Designing a minibinder against the methyltransferase RsmD

A protein surface that mixes small nonpolar side chains with long charged ones poses an awkward chemical problem. Alanine and valine offer a partner little area to bury, while arginine and glutamate are mobile and costly to strip of water. Such a surface, formed by a helix and neighbouring loops, occurs on the 16S rRNA (guanine(966)-N(2))-methyltransferase RsmD from Actinomycetota, here the target of a 63-residue minibinder. Nothing that follows is measured; structures and outcomes alike are computed.

The target sequence is: MRIVAGRFGGRRLVAPPGRATRPTSDRVREALFSILGPLDGERVLDLFAGSGALGLEALSRGAASATLVERAPGALRALRANVEALGAPAEVVAADARSFLRSAREQGAEYDLVFLDPPYRAASGLGRDLELEPVLAAGARVVAESDRRSPLDLSLPVTDERRYGDTLIRIHTLP

The starting binder sequence is: MKLTQEQIEQKTFTRAGKIAQEVYDALEAKGLVQLFLKDDDEFNGFVAYLFEEMLAQYNKENN

Folding the sequences together gives this model.
């Protein structure tokens, strides 16, 4: 897997050991970031960072910051290795997504772009358990990746939806 | 200061990834990637192999 474009374009990422979910392909990531457009100034949150592919791509394409949240030890190991190898100015947070969001809300943190790419087993019902709105800036976008047979149920309006095989990607926007 | 087990594992994994990339680059320069490390599964399998072997060697030397 590689960063597609930007300051880290062409750089290889190491993957987490095992398979909780299938990673988004380079082609799908290219298509997604084409839809998202310019990211200059965006504060990015990747709540299930894995290898960091989504959050690191956003930084590569000009995002102002990226916070990469991951709880699994193997995934954290790969994530930290990738951040170090790229010299990327990313914040890695070893935490559960719900615990992170609670802490971020208490600190008054705001994000312009949030990625939700949970492991396939954790996706069911997750959208109802996450409290995203308190940490979303006005006009913020939430990118939800799921198995199209079990879509993430977010209350935010869907402004774009794409299907790539069994993968469903929805972009939600805070009005 | 002594390293925690978590710090040892992180440093070992980061180094394994770096070595695997150096091997990949050498194979690519010689046109041999199609014979070895041809895809992401093989590359990351090699990283995992190096990590486990290097960690085992560290534990053997520091036991």

The binder meets the target with its first and third helices. Every replacement is in the binder, and each variant is built on, and compared with, the best design so far.

The first variant combines Glu9 to Trp, in the first helix, with Asp40 to Glu, in the third. Glu9 forms a salt bridge with target Arg77, while Asp40 pairs with target Arg12 and hydrogen bonds to the backbone of target Met1. In short, the prediction is worse binding. The variant cannot be placed reliably on the target, so its contacts are unknown. Either the lost charge at position 9 or the longer reach at position 40 could disturb an ion pair.

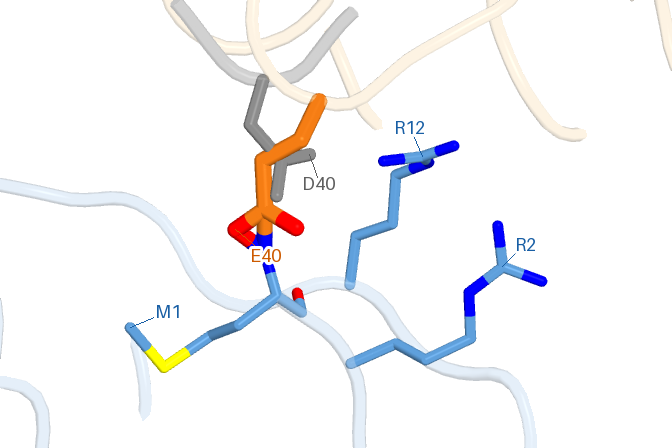
Asp40 to Glu beside target Met1, Arg2 and Arg12, with the old side chain in gray, the new one in orange and the target's residues in blue. Each close-up shows one of several predicted models, with close polar atoms joined by dashes; a bond that most other predictions lack is treated as absent in the text.

Phe43 to Asp and Asn44 to Met alter neighbours in the third helix. Phe43 rests against target Arg12, and Asn44 lies against target Ala15, hydrogen bonding to its backbone. The change seems to hurt predicted binding. No dependable arrangement emerges, but aspartate lacks the ring's broad face and methionine lacks the amide's hydrogen bonding, and either loss could matter.

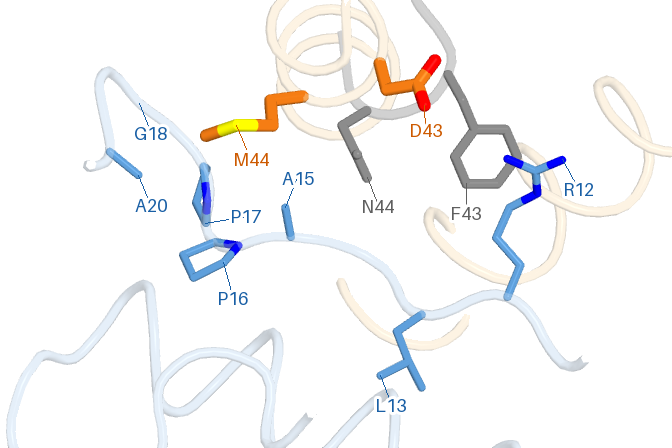
Asn44 to Met and Phe43 to Asp, with target Arg12, Leu13 and Ala15 to Gly18.

Phe13 to Trp and Phe43 to Tyr enlarge two aromatic residues. Phe13, in the first helix, sits among target Val14, Arg77, Ala78 and Ala81, while Phe43 meets target Arg12. Carrying both replacements, the binder forms a modelled interaction weaker than that of the starting design. Its position on the target is uncertain. The indole may be too large for the space around position 13, although the added hydroxyl at 43 could also be responsible.

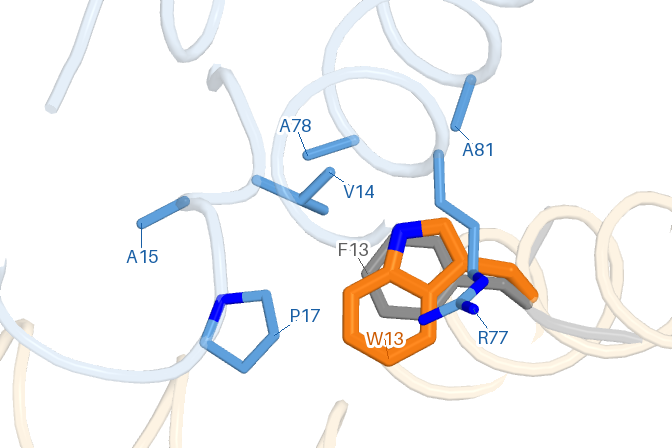
Phe13 to Trp, laid onto the earlier design's pose, among target Val14, Arg77, Ala78 and Ala81.

Thr12 to Ile and Gly17 to Phe both fall in the first helix. Thr12 has no persistent contact with the target, and Gly17 only grazes target Val14. The predicted consequence is greatly strengthened binding, and both replacements are carried forward. Phe17 covers target Val14, Ala81 and Ala85, while in the third helix binder Val47 now reaches target Val14 and binder Ala48 meets target Pro17. The ring plausibly fills a gap over nonpolar surface. Ile12 makes no lasting contact, though an indirect contribution cannot be excluded.

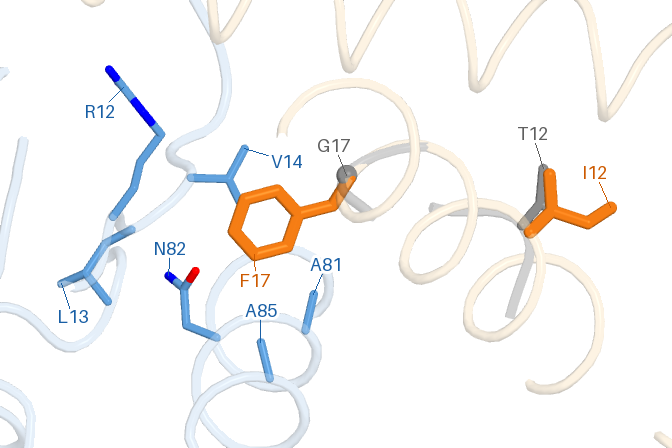
Gly17 to Phe and Thr12 to Ile, with target residues including Val14, Ala81 and Ala85.

Lys18 to Tyr, in the first helix, and Gly45 to Ser, in the third, replace residues that have no regular partner on the target. This pair tends to improve computed binding, and the variant becomes the best design so far. Tyr18 hydrogen bonds to target Glu84 and lies against target Ala85, Ser45 brushes target Pro17, and binder Thr14 gains contact with target Ala81. Tyrosine seems suited to this spot, offering a ring to the alanine and a hydroxyl to the carboxylate, but its effect is not separated from that of the serine.

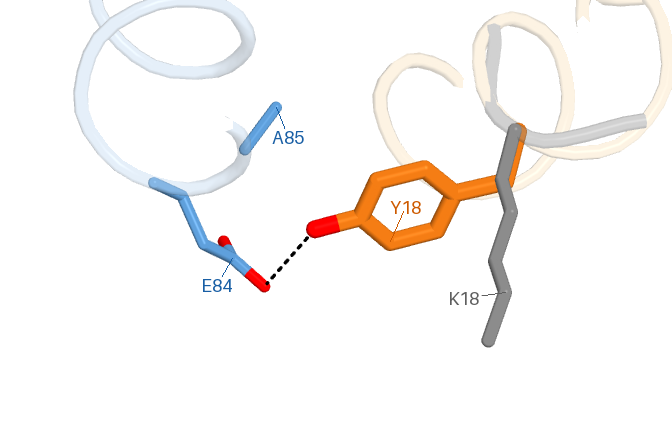
Lys18 to Tyr beside target Glu84 and Ala85.

Phe17 to Gly and Tyr18 to Lys restore two starting residues. In the best design so far, Phe17 covers target Val14 and Ala81, and Tyr18 engages target Glu84 and Ala85. Put briefly, much worse binding is expected. Gly17 hardly reaches target Val14, while Lys18 forms a salt bridge with target Glu84, which binder Thr14 also touches. An ion pair apparently cannot make up for the surface the two rings bury.

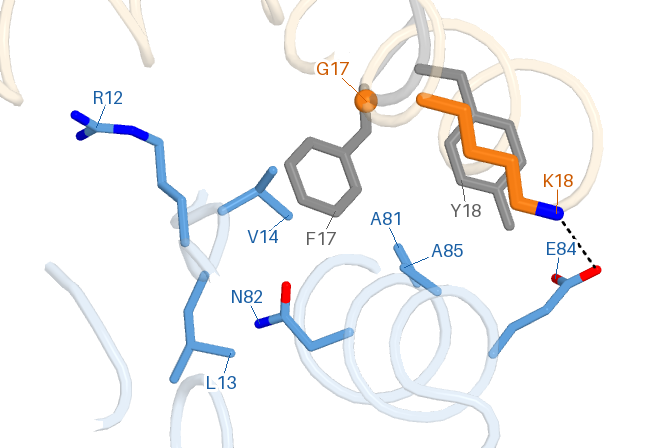
Phe17 to Gly and Tyr18 to Lys, with target residues including Val14, Ala81, Glu84 and Ala85.

Phe17 to Gly is next paired with Glu53 to Ala. Phe17 lies over target Val14 and Ala81, whereas Glu53, in the third helix, has no consistent target contact. The change seems to hurt predicted binding badly. Gly17 only skims target Val14, binder Val47 loses its contact with that valine, and Ala53 remains unengaged. Since both variants that remove Phe17 fare so poorly, the missing ring is the likeliest cause.

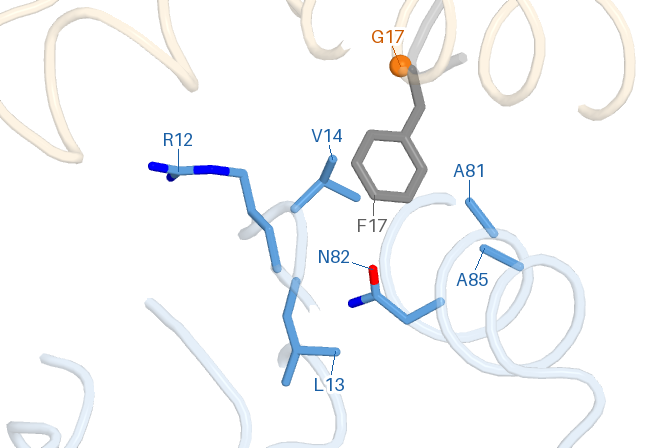
Phe17 to Gly, with target Arg12, Leu13, Val14, Ala81, Asn82 and Ala85.

Gln21 to Met and Phe51 to Glu involve the first and third helices respectively. Gln21 makes only glancing contact with target Arg12, and Phe51 leans on target Arg77. With these replacements, the modelled interaction is far weaker than that of the best design so far. No trustworthy complex is obtained. Glutamate might in principle pair with the arginine, but the result suggests that aromatic contact serves better, with the caveat that Met21 may share the blame.

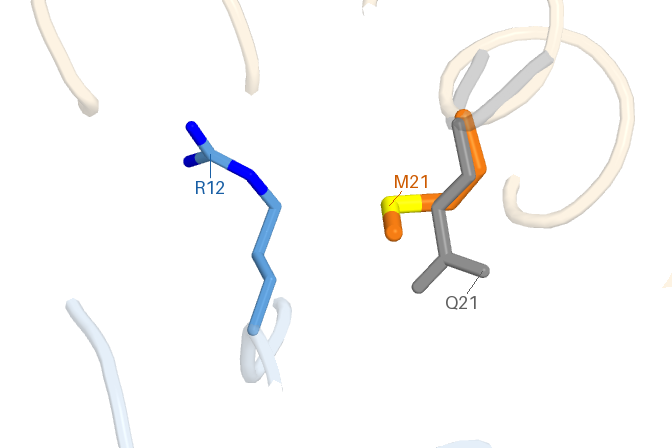
Gln21 to Met, laid onto the earlier design's pose, beside target Arg12.

Phe17 to Tyr adds a hydroxyl to the ring over target Val14 and Ala81, and Asn44 to Ser shortens the residue that bonds to the backbone of target Ala15. The computed consequence is greatly weakened binding. Tyr17 hydrogen bonds to the backbone of target Arg12 and touches target Val14 and Ala85, while Ser44 keeps the asparagine's contacts. New salt bridges join binder Asp25 to target Arg12, and binder Glu28 to target Arg2 and Arg12. However, target Ala81 loses contact with binder positions 14 and 17, and target Pro17 with binder Ala48. The binder may shift, trading nonpolar packing for polar contacts of less value.

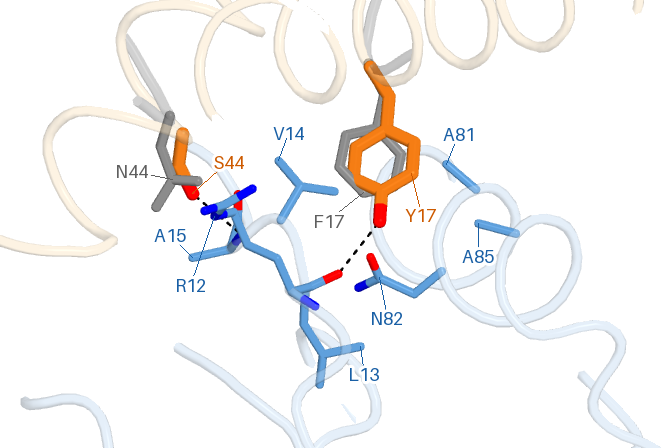
Phe17 to Tyr and Asn44 to Ser, with target residues including Arg12, Val14, Ala15, Ala81 and Ala85.

Phe43 to Leu and Asn44 to Arg replace the ring that now spans target Arg12 and Val14 and the amide bonded to target Ala15. This pair tends to worsen predicted binding sharply. Leu43 scarcely reaches target Arg12, and Arg44 touches target Ala15 without the hydrogen bond. Binder Asp40 loses its salt bridge and binder Ala48 leaves target Pro17. Binder Glu28 pairs with target Arg2 and Arg12, and binder Phe17 reaches target Leu13, but these gains apparently do not offset a looser fit along the loop.

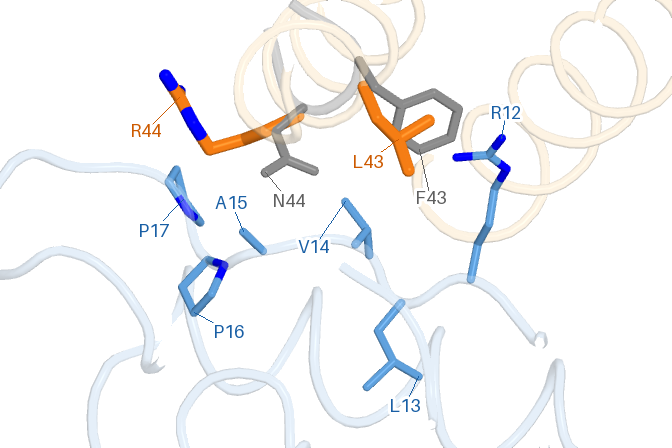
Asn44 to Arg and Phe43 to Leu along the target loop from Arg12 to Pro17.

Gln10 to Glu and Phe51 to Tyr both border target Arg77. Gln10, in the first helix, hydrogen bonds to that arginine's backbone and lies against it and target Arg80, while Phe51 also rests on Arg77. In short, the prediction is worse binding. Glu10 forms a salt bridge with target Arg80 but gives up Arg77, whereas Tyr51 keeps its contact and adds a hydrogen bond. Unlike glutamine, a charged glutamate cannot donate a hydrogen bond to a backbone carbonyl, which may explain the decline, although the tyrosine could contribute.

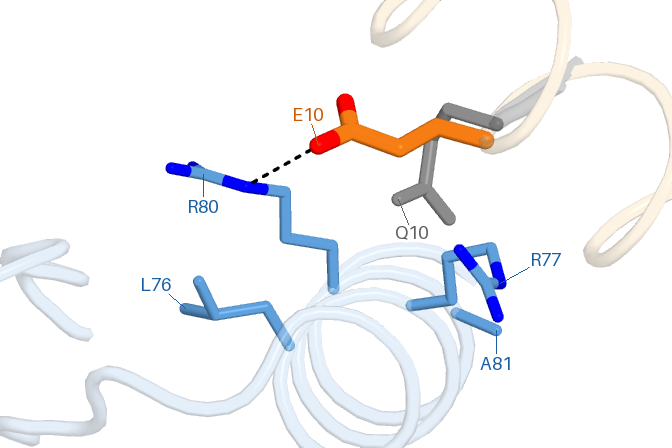
Gln10 to Glu, with target Leu76, Arg77, Arg80 and Ala81.

Phe43 to Gln and Asn44 to Val make the residue on target Arg12 and Val14 polar, and the one bonded to target Ala15 nonpolar. The change seems to do great harm to modelled binding. The binder finds no well-defined placement, so no new contacts can be described. Valine's side chain cannot hydrogen bond and glutamine has no ring, so the variant probably forfeits both ways of holding the loop.

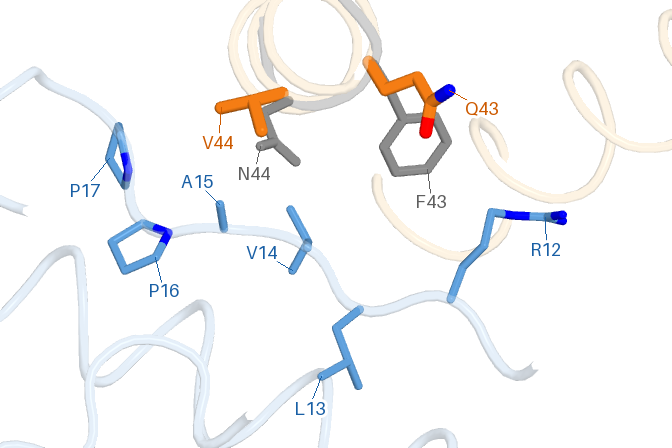
Asn44 to Val and Phe43 to Gln beside target residues Arg12 to Pro17.

Glu9 to Trp and Gln21 to Lys change the first helix where it forms a salt bridge with target Arg77 and where it grazes target Arg12. Carrying them, the binder forms a predicted interaction weaker than that of the best design so far. Trp9 lies against target Arg77 without an ion pair, Lys21 sits close to the like charge of target Arg11, and binder Thr14 parts from target Ala81. Both replacements make the binder more positive, which probably suits this arginine-rich surface poorly.

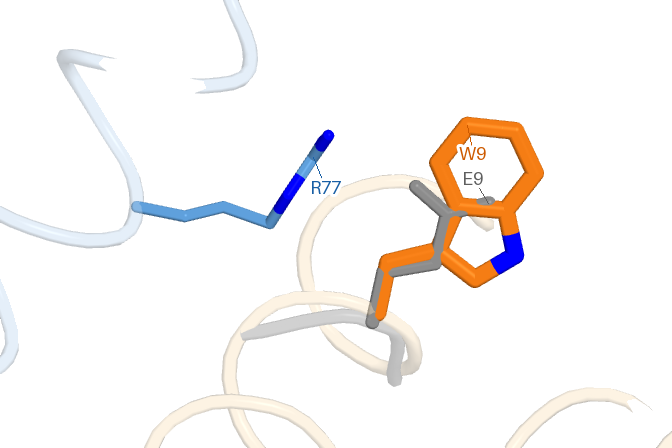
Glu9 to Trp beside target Arg77.

Tyr18 to Asp and Ser45 to Gly replace the partner of target Glu84 and Ala85 and a residue in light contact with target Pro17. The expected consequence is weakened binding. Asp18 holds no stable contact, Gly45 still brushes the proline, and binder Thr14 loses target Ala81. A short acidic side chain cannot reproduce the tyrosine's reach and may be repelled by target Glu84, while glycine may also loosen the third helix.

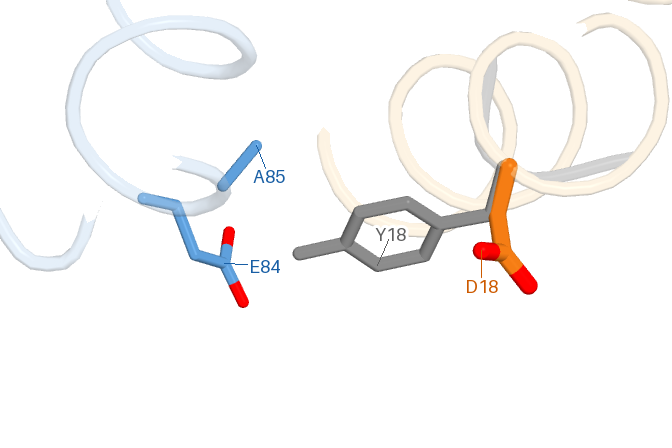
Tyr18 to Asp beside target Glu84 and Ala85.

Phe13 to Glu and Thr14 to Asn alter adjacent residues of the first helix. Phe13 contacts target Val14, Arg77, Ala78 and Ala81, and Thr14 also touches that last alanine. This pair tends to worsen computed binding severely. The geometry of the complex is left unresolved. Putting a carboxylate among largely nonpolar groups is a likely cost, though the asparagine's share is unknown.

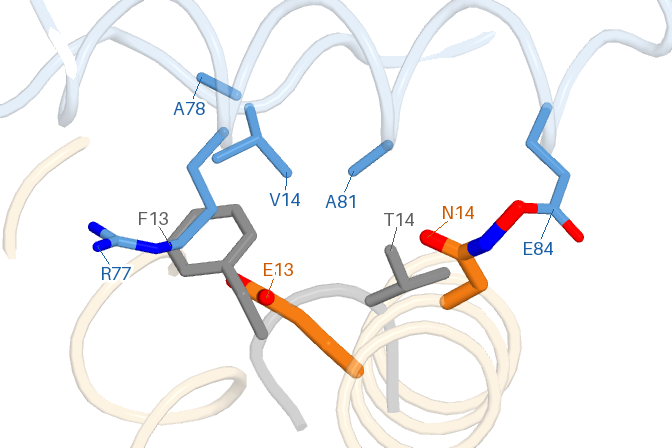
Phe13 to Glu and Thr14 to Asn, with target Val14, Arg77, Ala78, Ala81 and Glu84.

Phe43 to Trp and Phe51 to Tyr modify the ring on target Arg12 and Val14 and the ring on target Arg77. Put briefly, worse binding is predicted. Trp43 stays on target Arg12 and hydrogen bonds to the backbone of target Leu13, but leaves Val14, while Tyr51 remains on Arg77. Binder Asp40 loses its salt bridge with target Arg12, and binder Thr14 its contact with target Ala81. The bulkier rings may displace the binder enough to cost more than the new bond supplies.

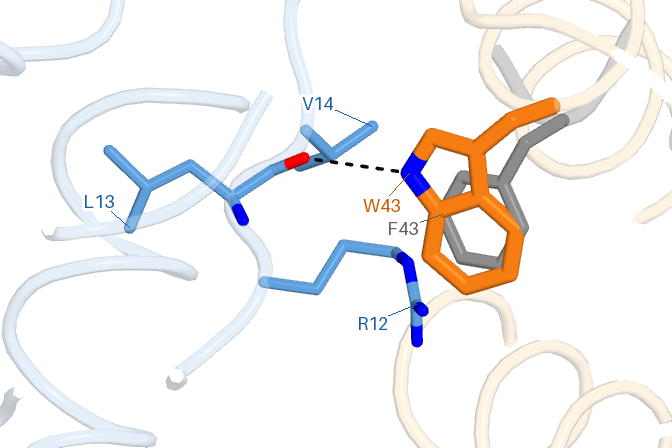
Phe43 to Trp, with target Arg12, Leu13 and Val14.

The best design overall is the fifth variant, which carries Thr12 to Ile, Gly17 to Phe, Lys18 to Tyr and Gly45 to Ser. It is predicted to bind far better than the starting design, and its interface is modelled with confidence.

Its sequence is: MKLTQEQIEQKIFTRAFYIAQEVYDALEAKGLVQLFLKDDDEFNSFVAYLFEEMLAQYNKENN

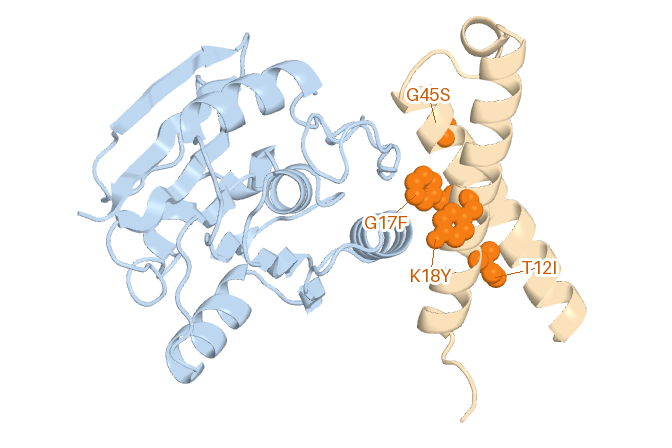
The whole final complex, with the target in pale blue, the binder in pale orange and the side chains that differ from the start as orange spheres.

Because the replacements come in pairs, preferences at single positions are inferences. The predictions favor a nonpolar centre, with phenylalanine at binder positions 13 and 17 covering target Val14 and Ala81, supported by binder Thr14, Val47 and Ala48. Beside it they favor tyrosine at 18, facing target Glu84 and Ala85. Along the target loop they favor phenylalanine at 43, against Arg12 and Val14, and asparagine at 44, bonded to the Ala15 backbone. Around the target's arginines they favor keeping binder Glu9 and Asp40 for ion pairs, Gln10 for its backbone hydrogen bond and Phe51 for its ring; binder Glu6 also pairs with target Arg80 but is untested.

The predictions disfavor variants that remove these rings or put charges in their place, that enlarge the phenylalanines to tyrosine or tryptophan, or that bring positive charge near the arginines. At this site, added salt bridges and hydrogen bonds are not predicted to pay when they come at the expense of existing packing.